Designing a nanobody against a Methylobacterium DUF4174 protein

The target is a DUF4174 domain-containing protein from an unclassified Methylobacterium, possibly just one domain of it.

Target sequence: MIRGFLLTMAVFLAGTGARAADDPLGAHRWAHRVVVISAPATDDSRLLAQRAALAALPDALRARDLVVLEAVGAEAPARRLRESLKLPPDTFRVVLVGKDGEAKRIAAEPLPVEALFSTIDAMPMRRDEAKRRGEIGR

Starting nanobody: QVQLVETGGGLVQAGGSLRLSCATSGFTYGDSRQGWYRQAPGKERELVASIGVLGGTKYADSVKGRFTISRDNAKNTISLEMNSLKPDDTAVYYCNIKLLIDDGRDNWGQGTQVTVSS

In silico complex, binder last:
Amino acid sequence: MIRGFLLTMAVFLAGTGARAADDPLGAHRWAHRVVVISAPATDDSRLLAQRAALAALPDALRARDLVVLEAVGAEAPARRLRESLKLPPDTFRVVLVGKDGEAKRIAAEPLPVEALFSTIDAMPMRRDEAKRRGEIGR
Amino acid sequence: QVQLVETGGGLVQAGGSLRLSCATSGFTYGDSRQGWYRQAPGKERELVASIGVLGGTKYADSVKGRFTISRDNAKNTISLEMNSLKPDDTAVYYCNIKLLIDDGRDNWGQGTQVTVSS
């Protein structure tokens, strides 16, 4: 039976919570890929489209350890997230951030989910993960 | 348009040091990955060091601990500090910018020769 506990030990040790307000992406490093949707307003049609497209595929996001973050409007959390990604404040952007904490792709329009997933699936780290989890074998 | 001009190459004895500089213009650093590549005669161009959009650095195994990449956004320069040089480091060194928006192409400087004598 399957109770071999794989400890996710590295995630629990370094004070990730202490830095969340100053480095909103740092808590995800080596744990998640992040797609950040930056938009100037809550009713931006590009934001709504991108959000809906990602929300329709929760299993595909989980398989890729992909978390969605939003930087919307002018409030301090949105400004800090945009600043950490060096994004302009009044335009729409989508940014894919890898587990290594680096930007991998930037789009000025909603990024089709197929393009997002193909970018992730081409990463060597993702290919190794899929093999270990039995998602691709042959 | 993106422009890249390398300087600082030359002839140096093994164990010596050089600092390469790349003057850059025509792009926004927040949209690009920057790096240094090199190409020796008869070999493929290879990554030496890079800096990502968010500031993370990567190095080829052969240069780790000896080379340091840096960038100065205010001065529009990308630098490669090369220490403990070996004859195997002899190559043309190229400054590179890859725009990440629009899945853009690599942009290259014309290169600067580094020759390390034994």

The site spans the target's helical residues L25, S84 and L85, the adjoining K86, and a loop, D100 to A103, that runs into a strand, K104 to I106. The nanobody starts with its CDR2 loop against L85 and the D100 to A103 stretch, and its CDR3 against the strand. Numbering is sequential along each chain and follows no antibody scheme.

All structures and effects are computed rather than measured, each effect coming from a comparison of predicted interfaces. Every variant is made from, and judged against, the best design so far, called the incumbent.

Problem: In the model, does V53->L in the binder's CDR2 tighten or loosen the complex?

Solution: Neither; predicted binding is about the same, and V53 stays. Both residues rest on the target's A103 and hydrogen-bond through their backbone to its E102. The longer leucine also reaches target K86, with no evident benefit.

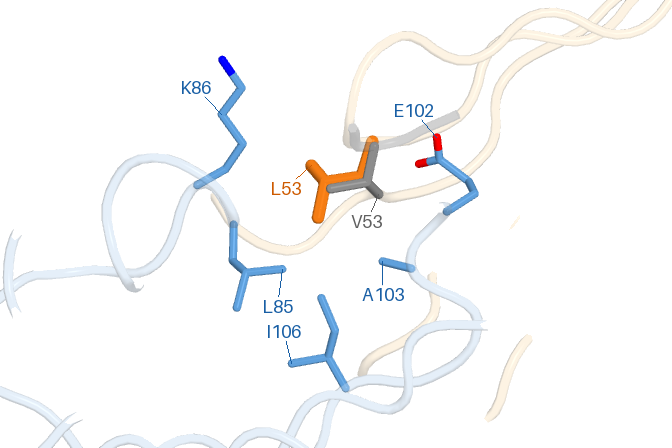
V53->L near target L85, K86, E102 and A103, with the old side chain gray, the new one orange and target residues blue. In every panel, a dashed line is a polar contact in that particular model; a bond that most other predictions lack is treated as absent in the text.

Problem: Is L100->Y in CDR3 a neutral change as far as predicted binding goes?

Solution: No, it is highly detrimental. Leucine lies against the target's A103, K104 and I106, whereas the tyrosine variant cannot be placed reliably on the target. The larger, rigid ring may not fit there.

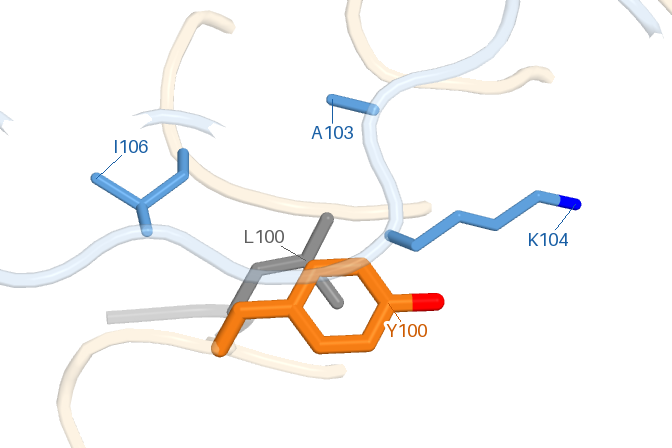
L100->Y, laid onto the earlier design's pose, with target A103, K104 and I106.

Problem: Would the CDR2 variant G52->D be expected to bind less well than the incumbent?

Solution: Yes, far less well. Glycine only grazes the target's E102, and with aspartate no convincing complex emerges. Crowding, or repulsion between the two acidic side chains, could be responsible.

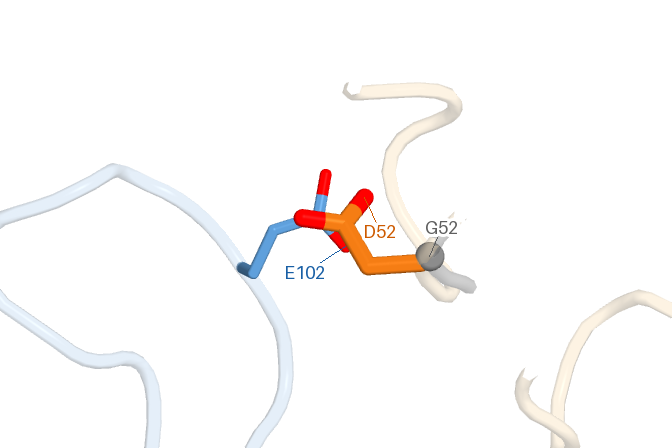
G52->D, laid onto the earlier design's pose, with target E102.

Problem: True or false: the CDR3 variant I101->F would outperform the incumbent in predicted binding.

Solution: False, it would underperform. Isoleucine makes a hydrophobic contact with the target's I106, while phenylalanine leaves the binding arrangement uncertain. As at binder position 100, an aliphatic side chain seems to suit the strand better than a ring.

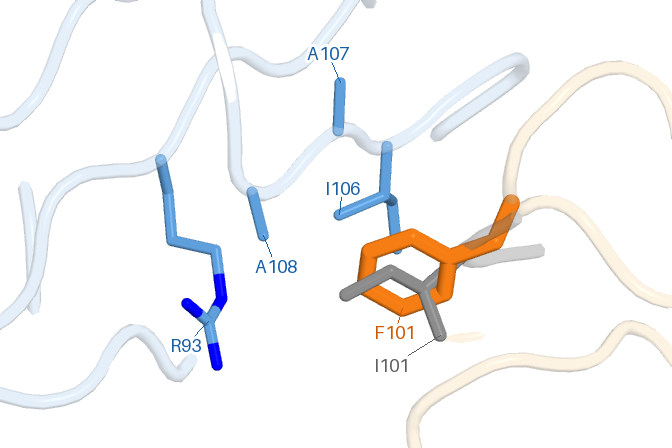
I101->F with target R93, I106, A107 and A108.

Problem: Does G30->K in CDR1 tighten or loosen the modelled complex?

Solution: It tightens it, and this variant becomes the incumbent. Glycine scarcely reaches the target's I106. Lysine sits near target R93, a pairing of like charges that does not explain the gain. The binder's D31 now meets I106, so the benefit may come from a shift in the loop.

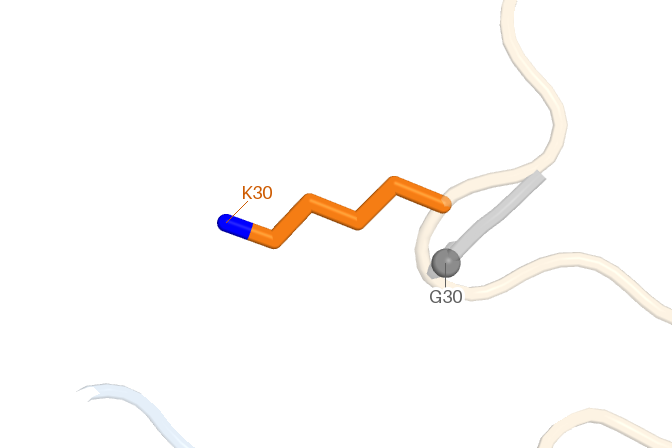
G30->K, with the old binder laid onto the new pose and no target residue close enough to draw.

Problem: Is G56->L in CDR2 neutral for predicted binding?

Solution: No, it is detrimental, and the incumbent keeps glycine. Leucine lies against the target's D100 and E102, but the hydrogen bond from glycine's backbone to E102 disappears. The added packing apparently fails to repay that loss.

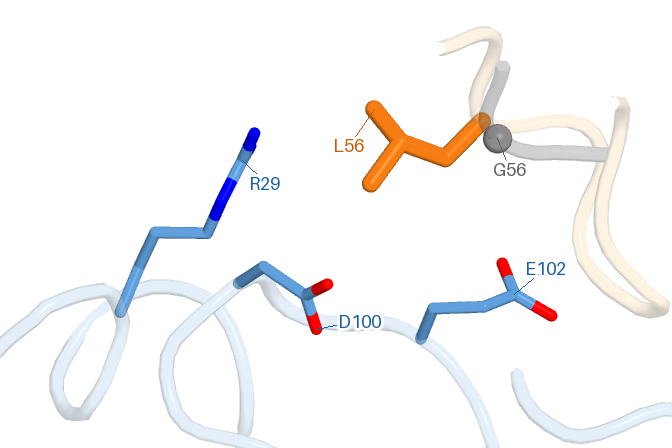
G56->L with target R29, D100 and E102.

Problem: Would a variant combining L54->R in CDR2 with D102->A in CDR3 be expected to bind less well than the incumbent?

Solution: No, it is predicted to bind better, and both substitutions are carried forward. Arginine preserves leucine's contacts with target L85 and E102, gives up A103, reaches L25, and hydrogen-bonds to the backbones of S84 and G101. Its long stem can pack while its tip donates hydrogen bonds. The binder's D102 only brushes target I106, whereas A102 forms a main-chain hydrogen bond with it.

Elsewhere, binder K30 and V53 settle against target K86, and the backbone of G55 bonds to target E102. Binder D31 and V53 leave I106, and framework R71 is no longer near the like-charged K86. Since the substitutions arrive together, neither can take sole credit.

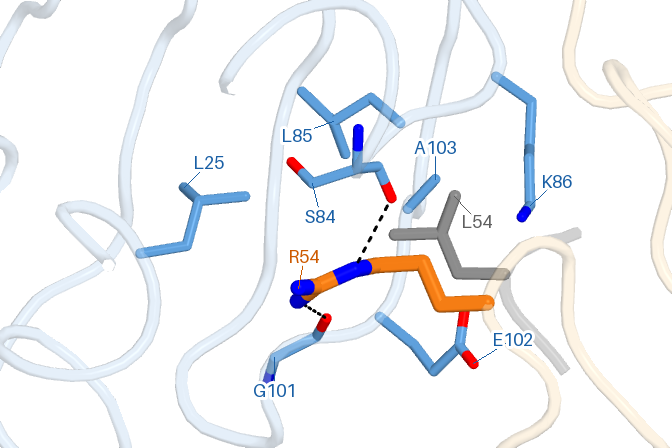
L54->R with target L25, S84, L85, G101 and E102.

Problem: True or false: G56->L, made on this new incumbent, would outperform it in predicted binding.

Solution: True, and the variant takes its place. This time leucine packs against the target's G101 and E102 while retaining the backbone hydrogen bond to E102. The preceding pair of substitutions may position CDR2 so that both are possible. A substitution's effect can thus reverse when its surroundings change.

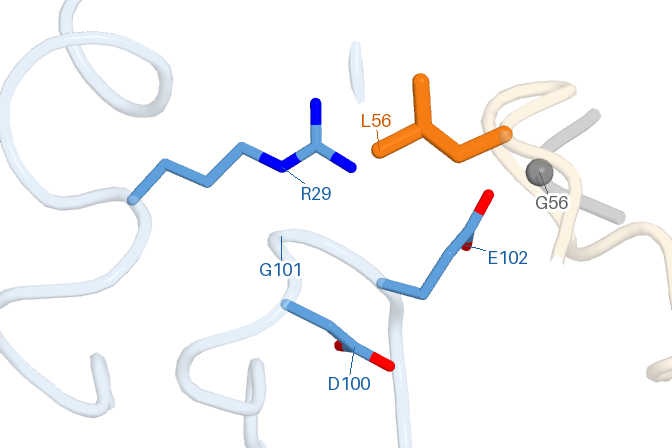
G56->L with target R29, D100, G101 and E102.

Problem: In the model, does Y29->I in CDR1 tighten or loosen the complex?

Solution: It loosens it. Tyrosine leans on the target's K86, but isoleucine finds no lasting contact. Binder K30 also loses K86, although D31 regains target I106. A short, branched side chain may be unable to reach the lysine.

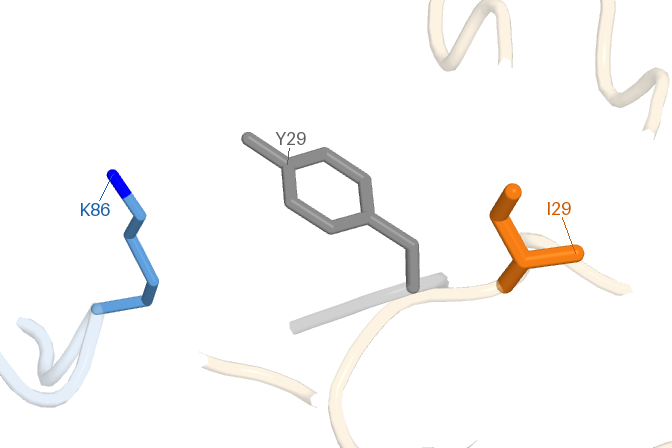
Y29->I with target K86.

Problem: Is the more conservative Y29->F neutral for predicted binding?

Solution: No, it is detrimental. Phenylalanine also fails to hold the target's K86, and the variant suffers even though binder K58 is no longer near the like-charged target K104. Only the hydroxyl has been removed, which suggests that it helps seat the ring.

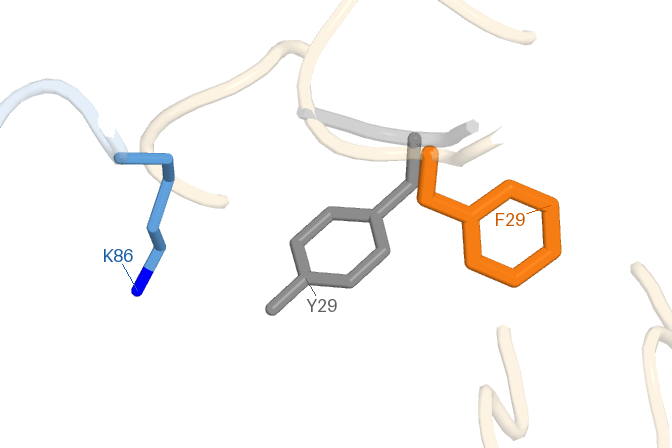
Y29->F with target K86.

Problem: Would the CDR2 variant with R54->M and L56->F be expected to bind less well than the incumbent?

Solution: Yes, far less well. Methionine still touches the target's S84, L85 and E102, but loses L25 and the hydrogen bonds to S84 and G101. Phenylalanine keeps leucine's contacts and adds target R29, while binder Y29 parts from K86. The missing hydrogen bonds are a plausible cause, but neither substitution is tested alone.

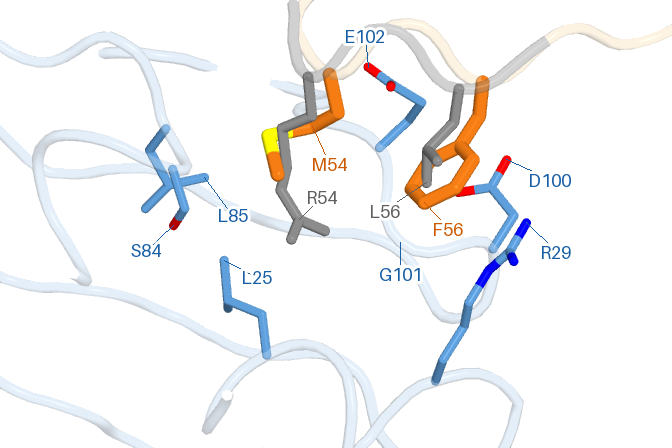
R54->M and L56->F with target L25, R29, S84, L85, G101 and E102.

Problem: True or false: the CDR1 variant K30->Y would outperform the incumbent in modelled binding.

Solution: False, it would underperform badly. Tyrosine meets the target's K86 as lysine does, but binder Y29 loses K86 and R54 no longer packs against target S84. The ring may keep its own contact at the cost of disturbing others.

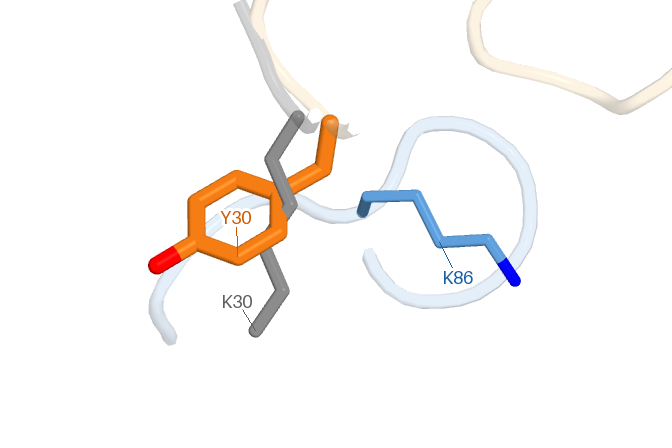
K30->Y with target K86.

Problem: Does G55->R in CDR2 tighten or loosen the computed complex?

Solution: It loosens it greatly. The backbone hydrogen bond to target E102 survives, but the new side chain adds no contact and binder R54 loses its packing against S84. Separating binder K58 from target K104 does not compensate. Glycine may permit a loop shape that arginine strains.

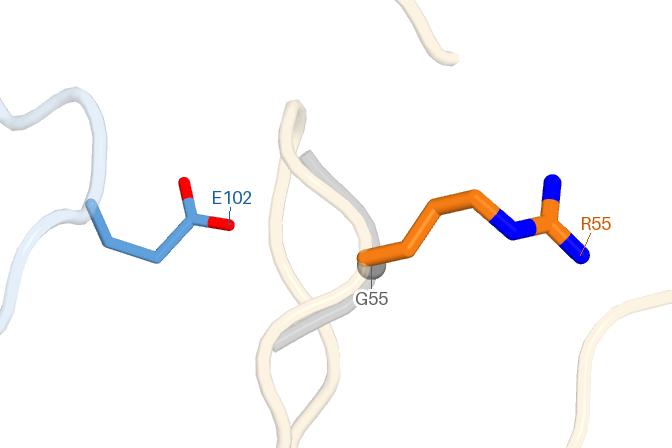
G55->R with target E102.

Problem: Is V53->Q in CDR2 a neutral change for predicted binding?

Solution: No, it is strongly detrimental. Glutamine keeps the contacts with target E102 and A103 and adds a hydrogen bond to the backbone of L85. However, valine's packing against K86 goes, as does that of binder R54 against S84. With leucine tolerated earlier, this position seems to prefer a nonpolar side chain.

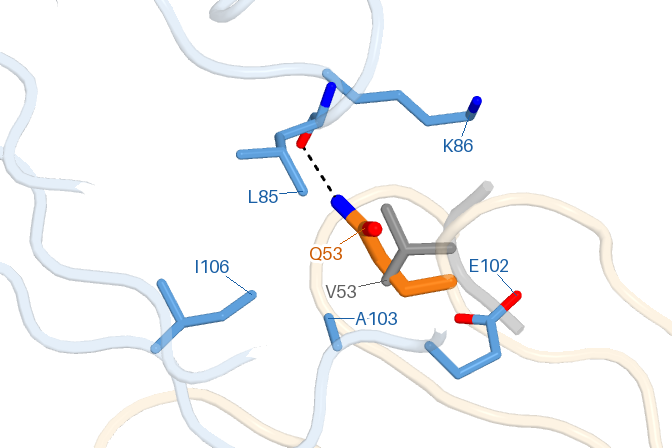
V53->Q with target L85, K86, E102 and A103.

Problem: Would the CDR2 variant R54->F be expected to bind less well than the incumbent?

Solution: Yes, much less well. Phenylalanine lies against the target's L85, V97, E102 and A103, but loses L25 and cannot make arginine's hydrogen bonds to S84 and G101. Binder Y29, K30 and V53 all let go of K86. Hydrophobic bulk appears a poor replacement for those polar anchors.

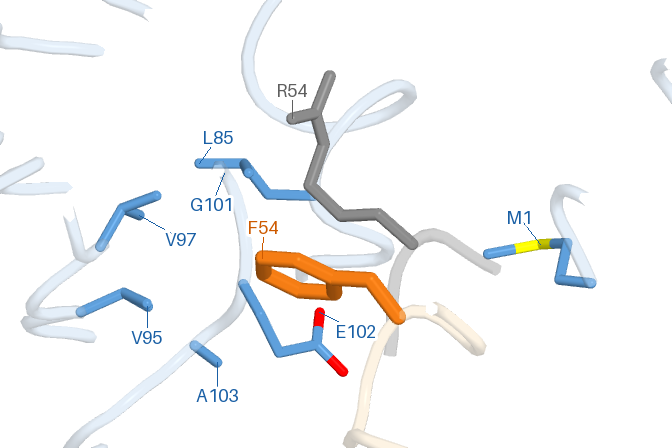
R54->F with target L85, V97, G101, E102 and A103.

The best design overall carries G30->K, L54->R, G56->L and D102->A. It is predicted to bind far better than the starting nanobody, and its interface is modelled with confidence.

Final sequence: QVQLVETGGGLVQAGGSLRLSCATSGFTYKDSRQGWYRQAPGKERELVASIGVRGLTKYADSVKGRFTISRDNAKNTISLEMNSLKPDDTAVYYCNIKLLIADGRDNWGQGTQVTVSS

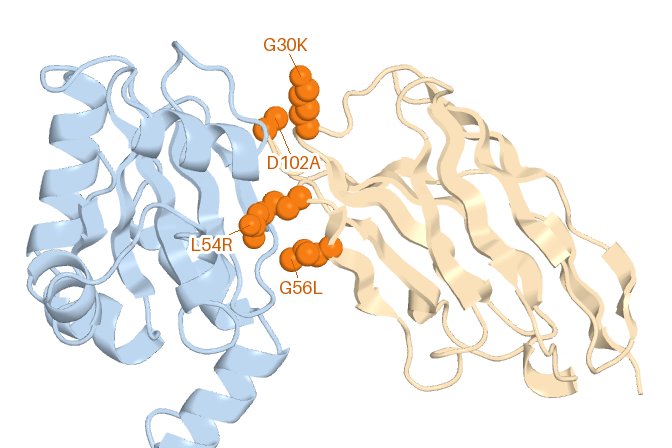
The whole final complex, with the target pale blue, the binder pale orange and the side chains that differ from the start as orange spheres.

The predictions favor a binder whose CDR2 backbone, from positions 53 to 56, hydrogen-bonds to the target's E102. That stretch does best with an aliphatic residue at 53, arginine at 54 to reach the backbones of target S84 and G101, and glycine at 55. Leucine at 56 helps only in the design already carrying R54 and A102. Binder K58, never varied, adds a salt bridge to target D100.

On either side, the models favor tyrosine at binder position 29 and lysine at 30 against target K86, and aliphatic L100 and I101 against target I106. In the final complex it is L100 that makes the main-chain hydrogen bond to I106.

The predictions argue against aspartate at binder position 52, glutamine at 53, arginine at 55, loss of the tyrosine hydroxyl at 29, and the aromatic replacements tried at 30, 54, 100 and 101. A new contact seems worth having mainly when the CDR2 hydrogen bonds and the packing around target S84 and K86 survive it.